The target was the regulatory protein ArsR from Acidithiobacillus ferrivorans.

Target sequence: MNNIYGEPGNIPRVAKVIMAVSHPIRYKMICLIGAGDISLMSLTKAVNSSHSNTSQHLILLKNAGLVVIRRIDNRVYCHIADPRILYILSTINNMFAKK

Starting nanobody, numbered sequentially along the chain: QVQLQESGGGLVQAGGSLRLSCAASGGLFGYLNLAWFRQAPGKAREFAAGILAFNGSTDYEDSVKGRFTISRDNAKNTMYLQMNSLKPEDTAVYYCAAAYFVPASRIRSASAWRYWGKGTQVTVSS

Backbone model:
Amino acid sequence: MNNIYGEPGNIPRVAKVIMAVSHPIRYKMICLIGAGDISLMSLTKAVNSSHSNTSQHLILLKNAGLVVIRRIDNRVYCHIADPRILYILSTINNMFAKK
Amino acid sequence: QVQLQESGGGLVQAGGSLRLSCAASGGLFGYLNLAWFRQAPGKAREFAAGILAFNGSTDYEDSVKGRFTISRDNAKNTMYLQMNSLKPEDTAVYYCAAAYFVPASRIRSASAWRYWGKGTQVTVSS
């Protein structure tokens, strides 16, 4: 097995991360969560979607390892698991930004 | 998480120079976008200089352009602001700021920056 991709298990893990952030709503969610810890209620309003749809998107981000979800007094909060995703997204954003 | 500490402030005569340092801890420094803001007495905090992590691109507020130079040393987890040809109008508390995500179009906006130092006083006497 060739090593041009690093360890063999990295391909599906990296693909899962890329797929998780490729959706416009999840991209916006990562940016909003990256601005500071945020509740699911606030996130739902900010992305102008239903609570159930936003919750499904949040679970996809969690399952890709991009966010950590905490429950405090029947409220759901989240934060970025590894801030390097924010750097990557910031870089992509700025590559396509109008000067 | 990310903690920022400024140093190097002080009293200097007009025309003089100072070099400010901002030491960072608790984060991934090489991935941070960095900026200096300043706040004169009775005024809002305003952008002075910024540097993007992704390509090292810099931006300067017009009144400091050509006199101030922002730089970073990722090996020391430290950002610098070299301030030359100082004027009394440069008197302010200088704050370092950092964030992992900063749109280039918002680099000058204080609200785009997540982490802040406590500030260091620069006083330029005439």
């Amino acid at each position: 097995m060739n090593n041009i991709y690093g360890e063999p298990g990295n391909i599906p893990r990296v693909a899962k991360v890329i797929m998780a952030v490729s959706h416009p709503i999840r991209y916006k969610m990562i940016c909003l969560i990256g601005a500071g810890d945020i509740s699911l209620m606030s996130l739902t309003k900010a992305v102008n979607s239903s609570h159930s749809n936003t919750s499904q998107h949040l679970i996809l981000l969690k399952n890709a390892g991009l966010v950590v979800i905490r429950r405090i007094d029947n409220r759901v909060y989240c934060h970025i698991a590894d801030p390097r995703i924010l750097y990557i997204l910031s870089t992509i954003n700025n590559m396509f930004a109008k000067k | 998480q990310v903690q920022l500490q400024e140093s190097g402030g002080g009293l200097v005569q007009a025309g003089g120079s100072l070099r400010l340092s901002c030491a960072a801890s608790g984060g991934l420094f090489g991935y941070l976008n960095l900026a200096w803001f300043r706040q004169a007495p009775g005024k809002a905090r305003e952008f002075a200089a910024g540097i993007l992590a992704f390509n090292g691109s810099t931006d300067y507020e017009d009144s400091v352009k050509g006199r101030f130079t922002i730089s970073r040393d990722n090996a020391k987890n430290t950002m610098y602001l070299q301030m030359n040809s100082l004027k009394p109008e440069d008197t302010a508390v200088y704050y370092c700021a950092a964030a992992y995500f900063v749109p280039a179009s918002r680099i000058r906006s204080a609200s785009a920056w997540r982490y802040w130092g406590k500030g260091t006083q620069v006083t330029v006497s005439s």

All structures and binding effects here are model predictions, and experiments might show something different.

The first round made Y31→M and V102→S in the nanobody, and the pair was predicted to be severely damaging. Y31, in CDR1, had rested against the target's R84 and Y87, while the backbone of V102, in CDR3, had hydrogen-bonded to the target's S90 and N94. The variant had no reliable binding pose from which to read new contacts. Methionine lacks tyrosine's flat ring, and serine may have loosened the loop, but either substitution could have been responsible. The starting design remained the baseline.

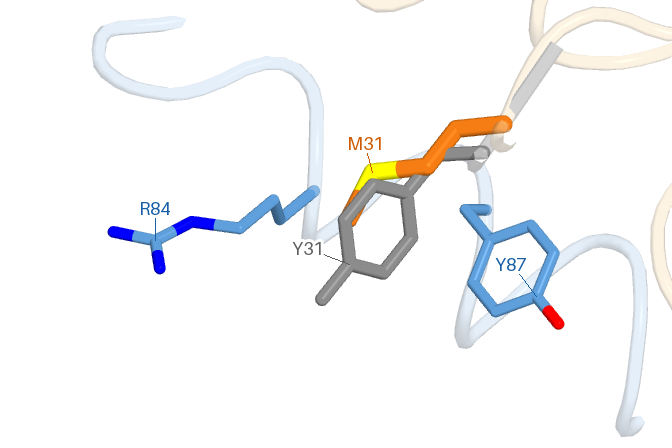
Y31→M beside the target's R84 and Y87, with the old side chain gray, the new one orange and target residues blue. Throughout, dashed lines are the polar contacts of just the one model drawn; only those that persist from model to model count as bonds in the text.

Next came Y31→R with F54→V, also predicted to be severely damaging. F54, in CDR2, had lain against T91, N94 and M95 on a target helix. No dependable pose emerged. Valine may have been too short to cover that patch, and arginine would have brought a positive charge near the target's R84.

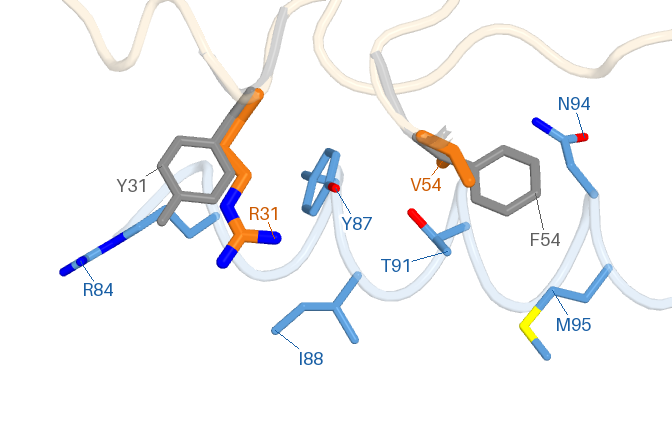
Y31→R and F54→V with the target's R84, Y87, T91, N94 and M95.

Round three combined A53→S, F101→V and R114→H, with a strongly damaging predicted effect. In the baseline, A53 of CDR2 touched the target's Y87. In CDR3, F101 nestled among the target's C31, L89, S90 and N93, and R114 hydrogen-bonded to the backbone of the target's G34 while brushing A35 and G36. The variant could not be placed with confidence. Losing the ring at 101 or the long reach at 114 could explain this, though no substitution was isolated.

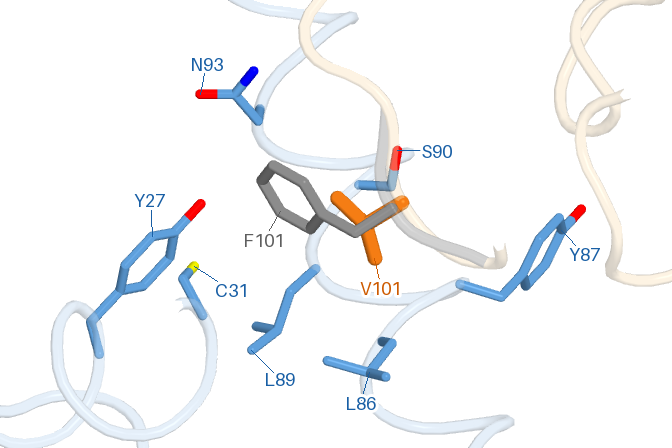
F101→V among the target's C31, L89, S90 and N93.

Y31→F together with F101→L was predicted to be highly damaging. Both looked mild, since one removed only a hydroxyl beside the target's R84 and Y87 and the other kept a hydrophobic side chain near its C31 and L89. Yet the pose became uncertain, suggesting that hydrophobicity alone was insufficient at one or both positions.

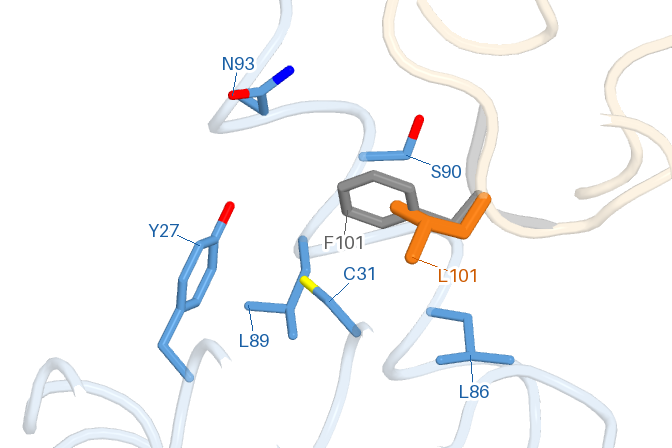
F101→L near the target's C31, L86 and L89.

On its own, F101→W was predicted to be damaging, though less so than the earlier combinations. Tryptophan kept the aromatic character but gave no trustworthy pose. Its fused rings may have been too bulky for the space by the target's C31, L89 and S90.

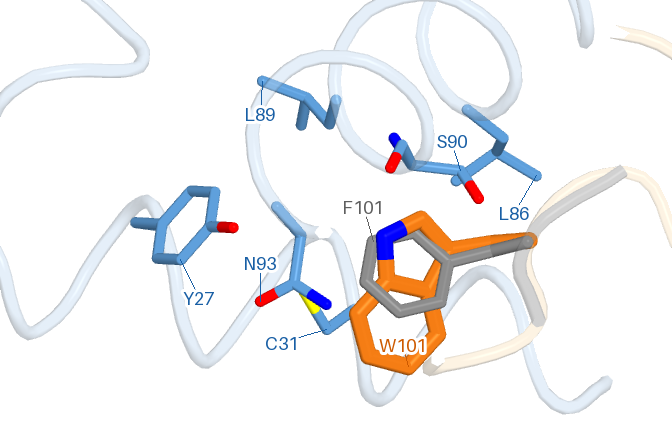
F101→W near the target's C31, L89, S90 and N93.

Round six made Y100→A in CDR3, and the prediction was severely damaging. Y100 had leaned on the target's P83 and L86, both nonpolar. Alanine's methyl group could hardly cover the same surface, and the loss of a credible pose suggested that this ring helped anchor the nanobody.

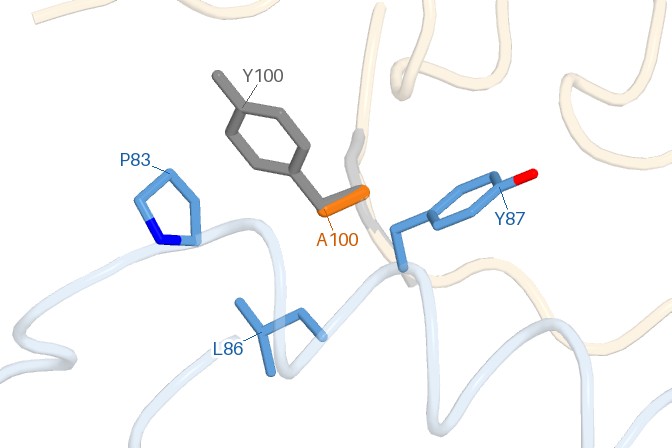
Y100→A with the target's P83, L86 and Y87.

The pairing of Y31→Q and F101→D was likewise predicted to do severe damage. It removed the rings that had met the target's R84 and Y87 on one side and its C31 and L89 on the other, and no pose was well supported. Burying aspartate's charge among largely nonpolar residues is usually costly, although glutamine may also have contributed.

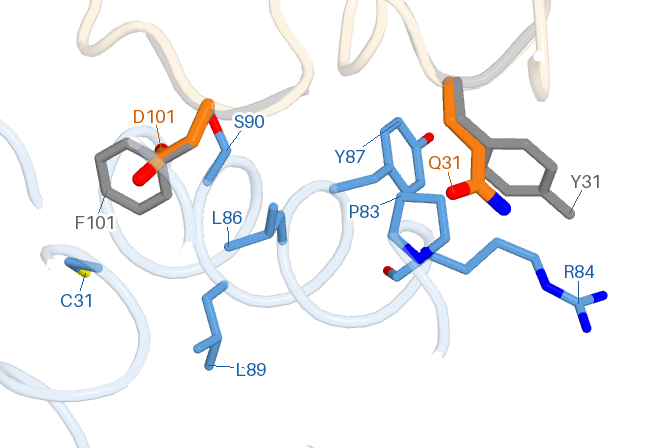
Y31→Q and F101→D with the target's C31, R84, Y87 and L89.

In round eight, F54→Y and Y100→F were together predicted to be advantageous. Y54 kept the contacts with the target's T91, N94 and M95 and also reached Y87. F100 stayed on the target's P83 and L86, so the hydroxyl was apparently dispensable on that nonpolar patch, and the neighboring F101 now touched L86 too. The credit could not be divided, and both substitutions entered the baseline.

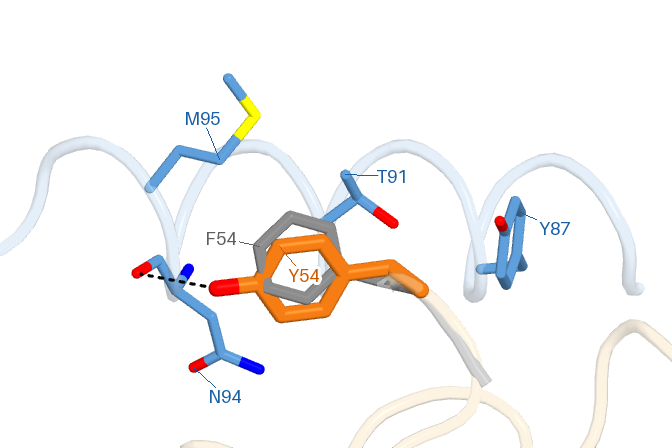
F54→Y against the target's Y87, T91, N94 and M95.

Against this new baseline, F101→L with A104→Q was predicted to be very damaging. F101 had contacted the target's C31, L86, L89, S90 and N93, and the backbone of A104, in CDR3, had hydrogen-bonded to its N94. The variant's placement was unresolved. Leucine at 101 had now appeared in two damaging pairs, hinting at a need for a ring, but glutamine's extra bulk was another possible cause.

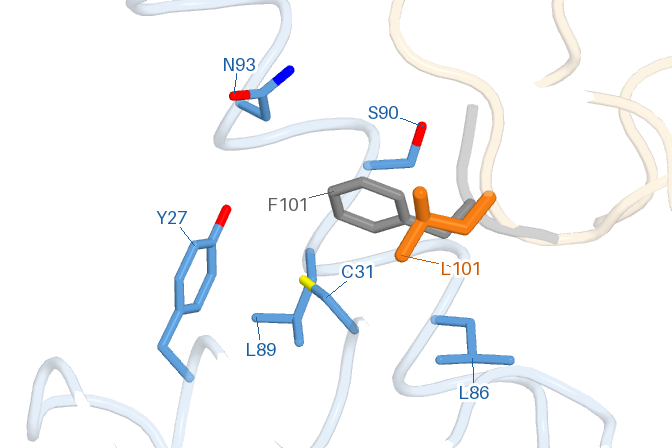
F101→L with the target's C31, L86, L89, S90 and N93.

Round ten changed only Y54→R, which was predicted to be severely damaging. Tyrosine had covered the target's Y87, T91, N94 and M95, whereas arginine left no convincing pose. That patch offered no acidic partner, and a flexible, charged chain was probably a poor replacement for a flat ring.

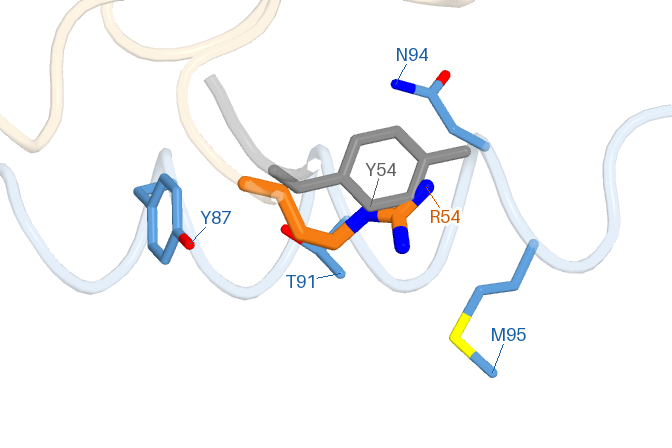
Y54→R beside the target's Y87, T91, N94 and M95.

P103→L, in CDR3, was predicted to be advantageous. Proline had only grazed the target's N93 and N94, while leucine settled against N93. Nearby contacts shifted as well. The backbone of the nanobody's F100 gained hydrogen bonds to the target's S90 and to the backbone of Y87, while F101 lost touch with N93 and V102 lost its bond to S90. Removing proline's constraint may have let the loop sit better along the helix. L103 joined the baseline.

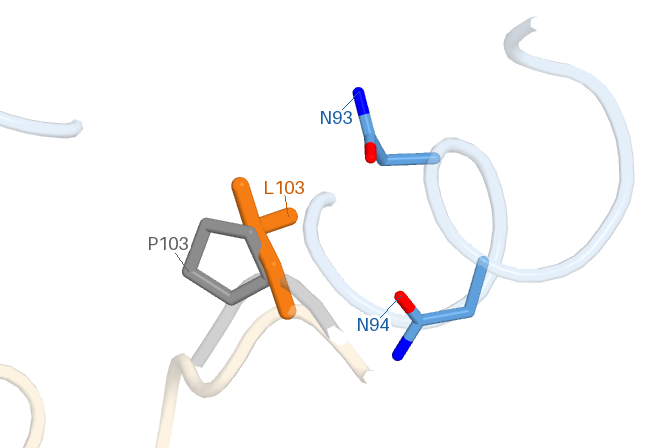
P103→L beside the target's N93 and N94.

Round twelve brought Y31→D, N33→D and V102→I, a set predicted to be highly damaging. Y31 had lain on the target's R84 and Y87, N33 of CDR1 had skimmed its S90, and the V102 backbone had bonded to its N94. No reliable pose remained. Aspartate at 31 might in principle have paired with R84, but any such benefit did not rescue the combination.

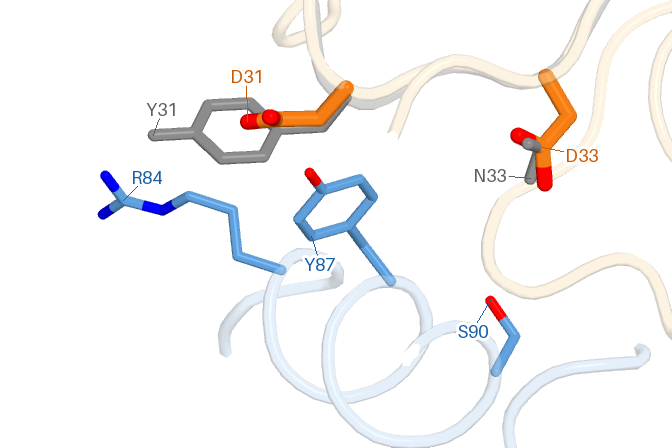
Y31→D and N33→D with the target's R84, Y87 and S90.

Y54→F, F101→Y and R114→K followed, and the three together were predicted to be advantageous. The restored F54 kept all the contacts of Y54, including the target's Y87, so those did not require the hydroxyl. Y101 occupied the same site as phenylalanine, among the target's C31, L86, L89 and S90. K114 still touched the target's A35, but hydrogen-bonded to the backbone of G34, whereas arginine had by then been bonding to that of A35. The nanobody's L103 also gained contact with S90. These small shifts did not reveal which substitution helped, and all three were carried forward.

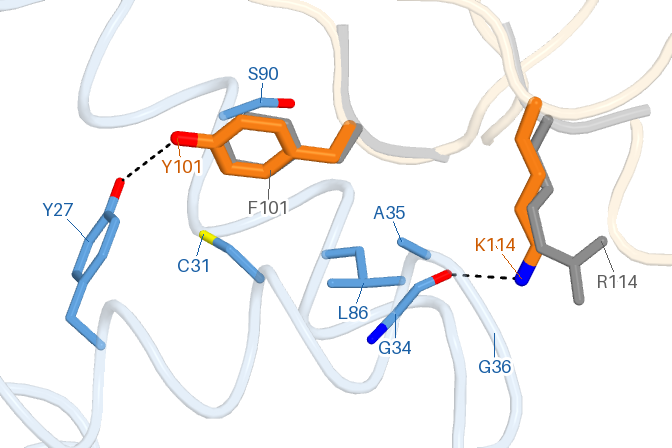
F101→Y and R114→K with the target's C31, G34, A35, L86 and S90.

For F100→L alone, the predicted effect was severely damaging. Leucine kept the contact with the target's P83 and the backbone hydrogen bond to S90, but lost L86 and the backbone bond to Y87. The nanobody's L103 also slipped off S90. As with alanine earlier, the inference was that a ring was needed to span P83 and L86, and perhaps to hold the loop in place.

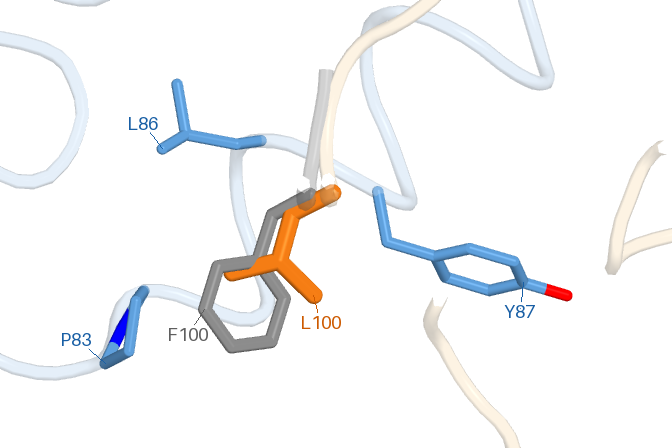
F100→L with the target's P83, L86 and Y87.

Round fifteen joined Y31→V to Y101→W and was predicted to be strongly damaging. Valine removed the ring beside the target's R84 and Y87, and tryptophan enlarged the one beside its C31, L86, L89 and S90. The pose was again uncertain. Tryptophan had already been harmful alone, so crowding was plausible, but valine's share was unknown.

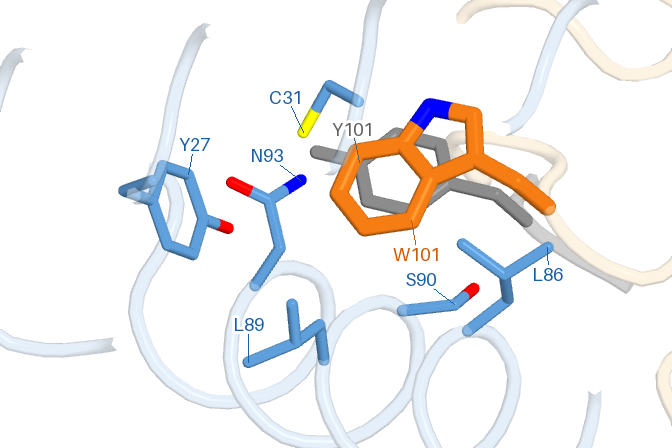
Y101→W among the target's C31, L86, L89 and S90.

A104→N was predicted to be damaging, though not severely. The backbone hydrogen bond to the target's N94 survived, and asparagine added contact with that same residue. The contacts therefore did not explain the decline, and touching more of the target was evidently no guarantee of improvement.

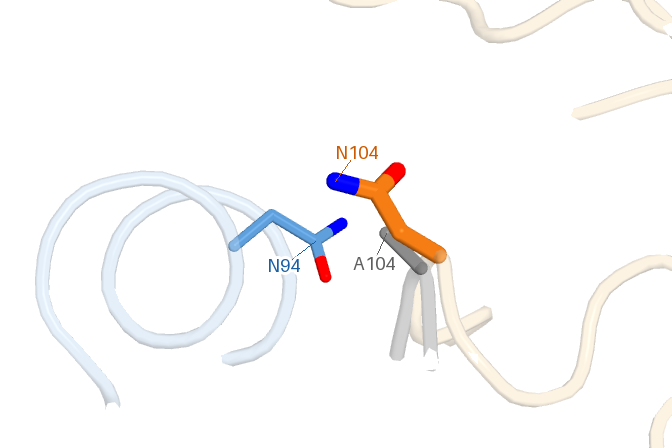
A104→N beside the target's N94.

The combination of L28→Q, F54→I and A104→Q was predicted to be very damaging. In CDR1, L28 had touched the target's P83 and R84, but glutamine retained only R84. I54 held the target's Y87 and T91 while losing N94 and M95. Q104 preserved the backbone bond to N94, and the nanobody's L103 lost S90. Reduced coverage at 28 and 54 was a likely cause, although the effects could not be separated.

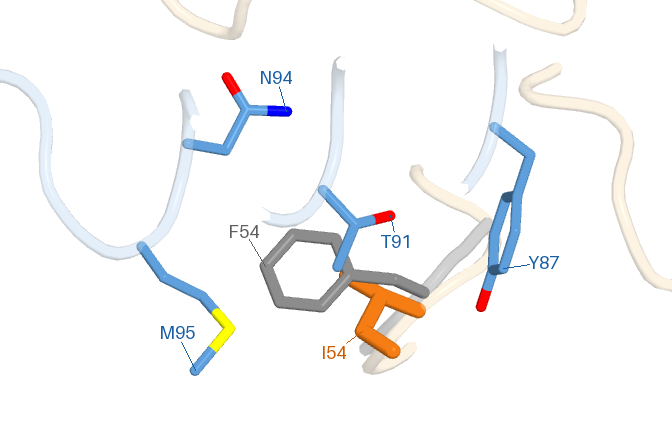
F54→I with the target's Y87, T91, N94 and M95.

In round eighteen, N33→D alone was predicted to be severely damaging. Asparagine had made only marginal contact with the target's S90, yet its charged counterpart left no dependable pose. So slight a contact did not account for the result. Possibly the charge was poorly accommodated at the interface, or the amide had supported the nanobody's own loops.

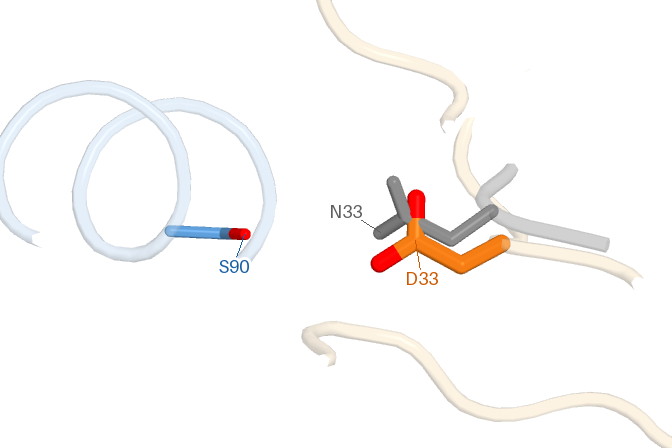
N33→D near the target's S90.

The best design overall came from round thirteen and differed from the start by Y100→F, F101→Y, P103→L and R114→K. Its predicted binding was far better than the starting design's, with moderate confidence in the modelled interface.

Final sequence: QVQLQESGGGLVQAGGSLRLSCAASGGLFGYLNLAWFRQAPGKAREFAAGILAFNGSTDYEDSVKGRFTISRDNAKNTMYLQMNSLKPEDTAVYYCAAAFYVLASRIRSASAWKYWGKGTQVTVSS

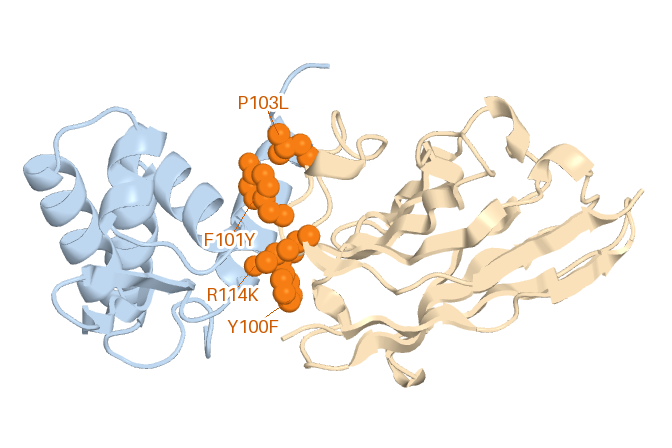
The whole final complex, with the target pale blue, the nanobody pale orange and side chains that differ from the start as orange spheres.

The predictions favored a binder that laid aromatic rings along the target's helical surface from P83 to M95. Phenylalanine or tyrosine suited binder position 100 against the target's P83 and L86, position 101 against its C31, L86, L89 and S90, and position 54 against its Y87, T91, N94 and M95. Leucine was preferred to proline at binder position 103, with the CDR3 backbone hydrogen-bonding to the target's Y87, S90 and N94. A small alanine suited 104, and a long basic side chain at 114 reached the target's backbone around G34 and A35. The binder's Y31, L28 and V102 seemed worth keeping, though none was changed alone.

The predictions argued most directly against alanine or leucine at binder position 100, tryptophan at 101, arginine at 54, aspartate at 33 and asparagine at 104. Smaller nonaromatic side chains at 54 and 101 also fared poorly, but only ever in combination with other substitutions.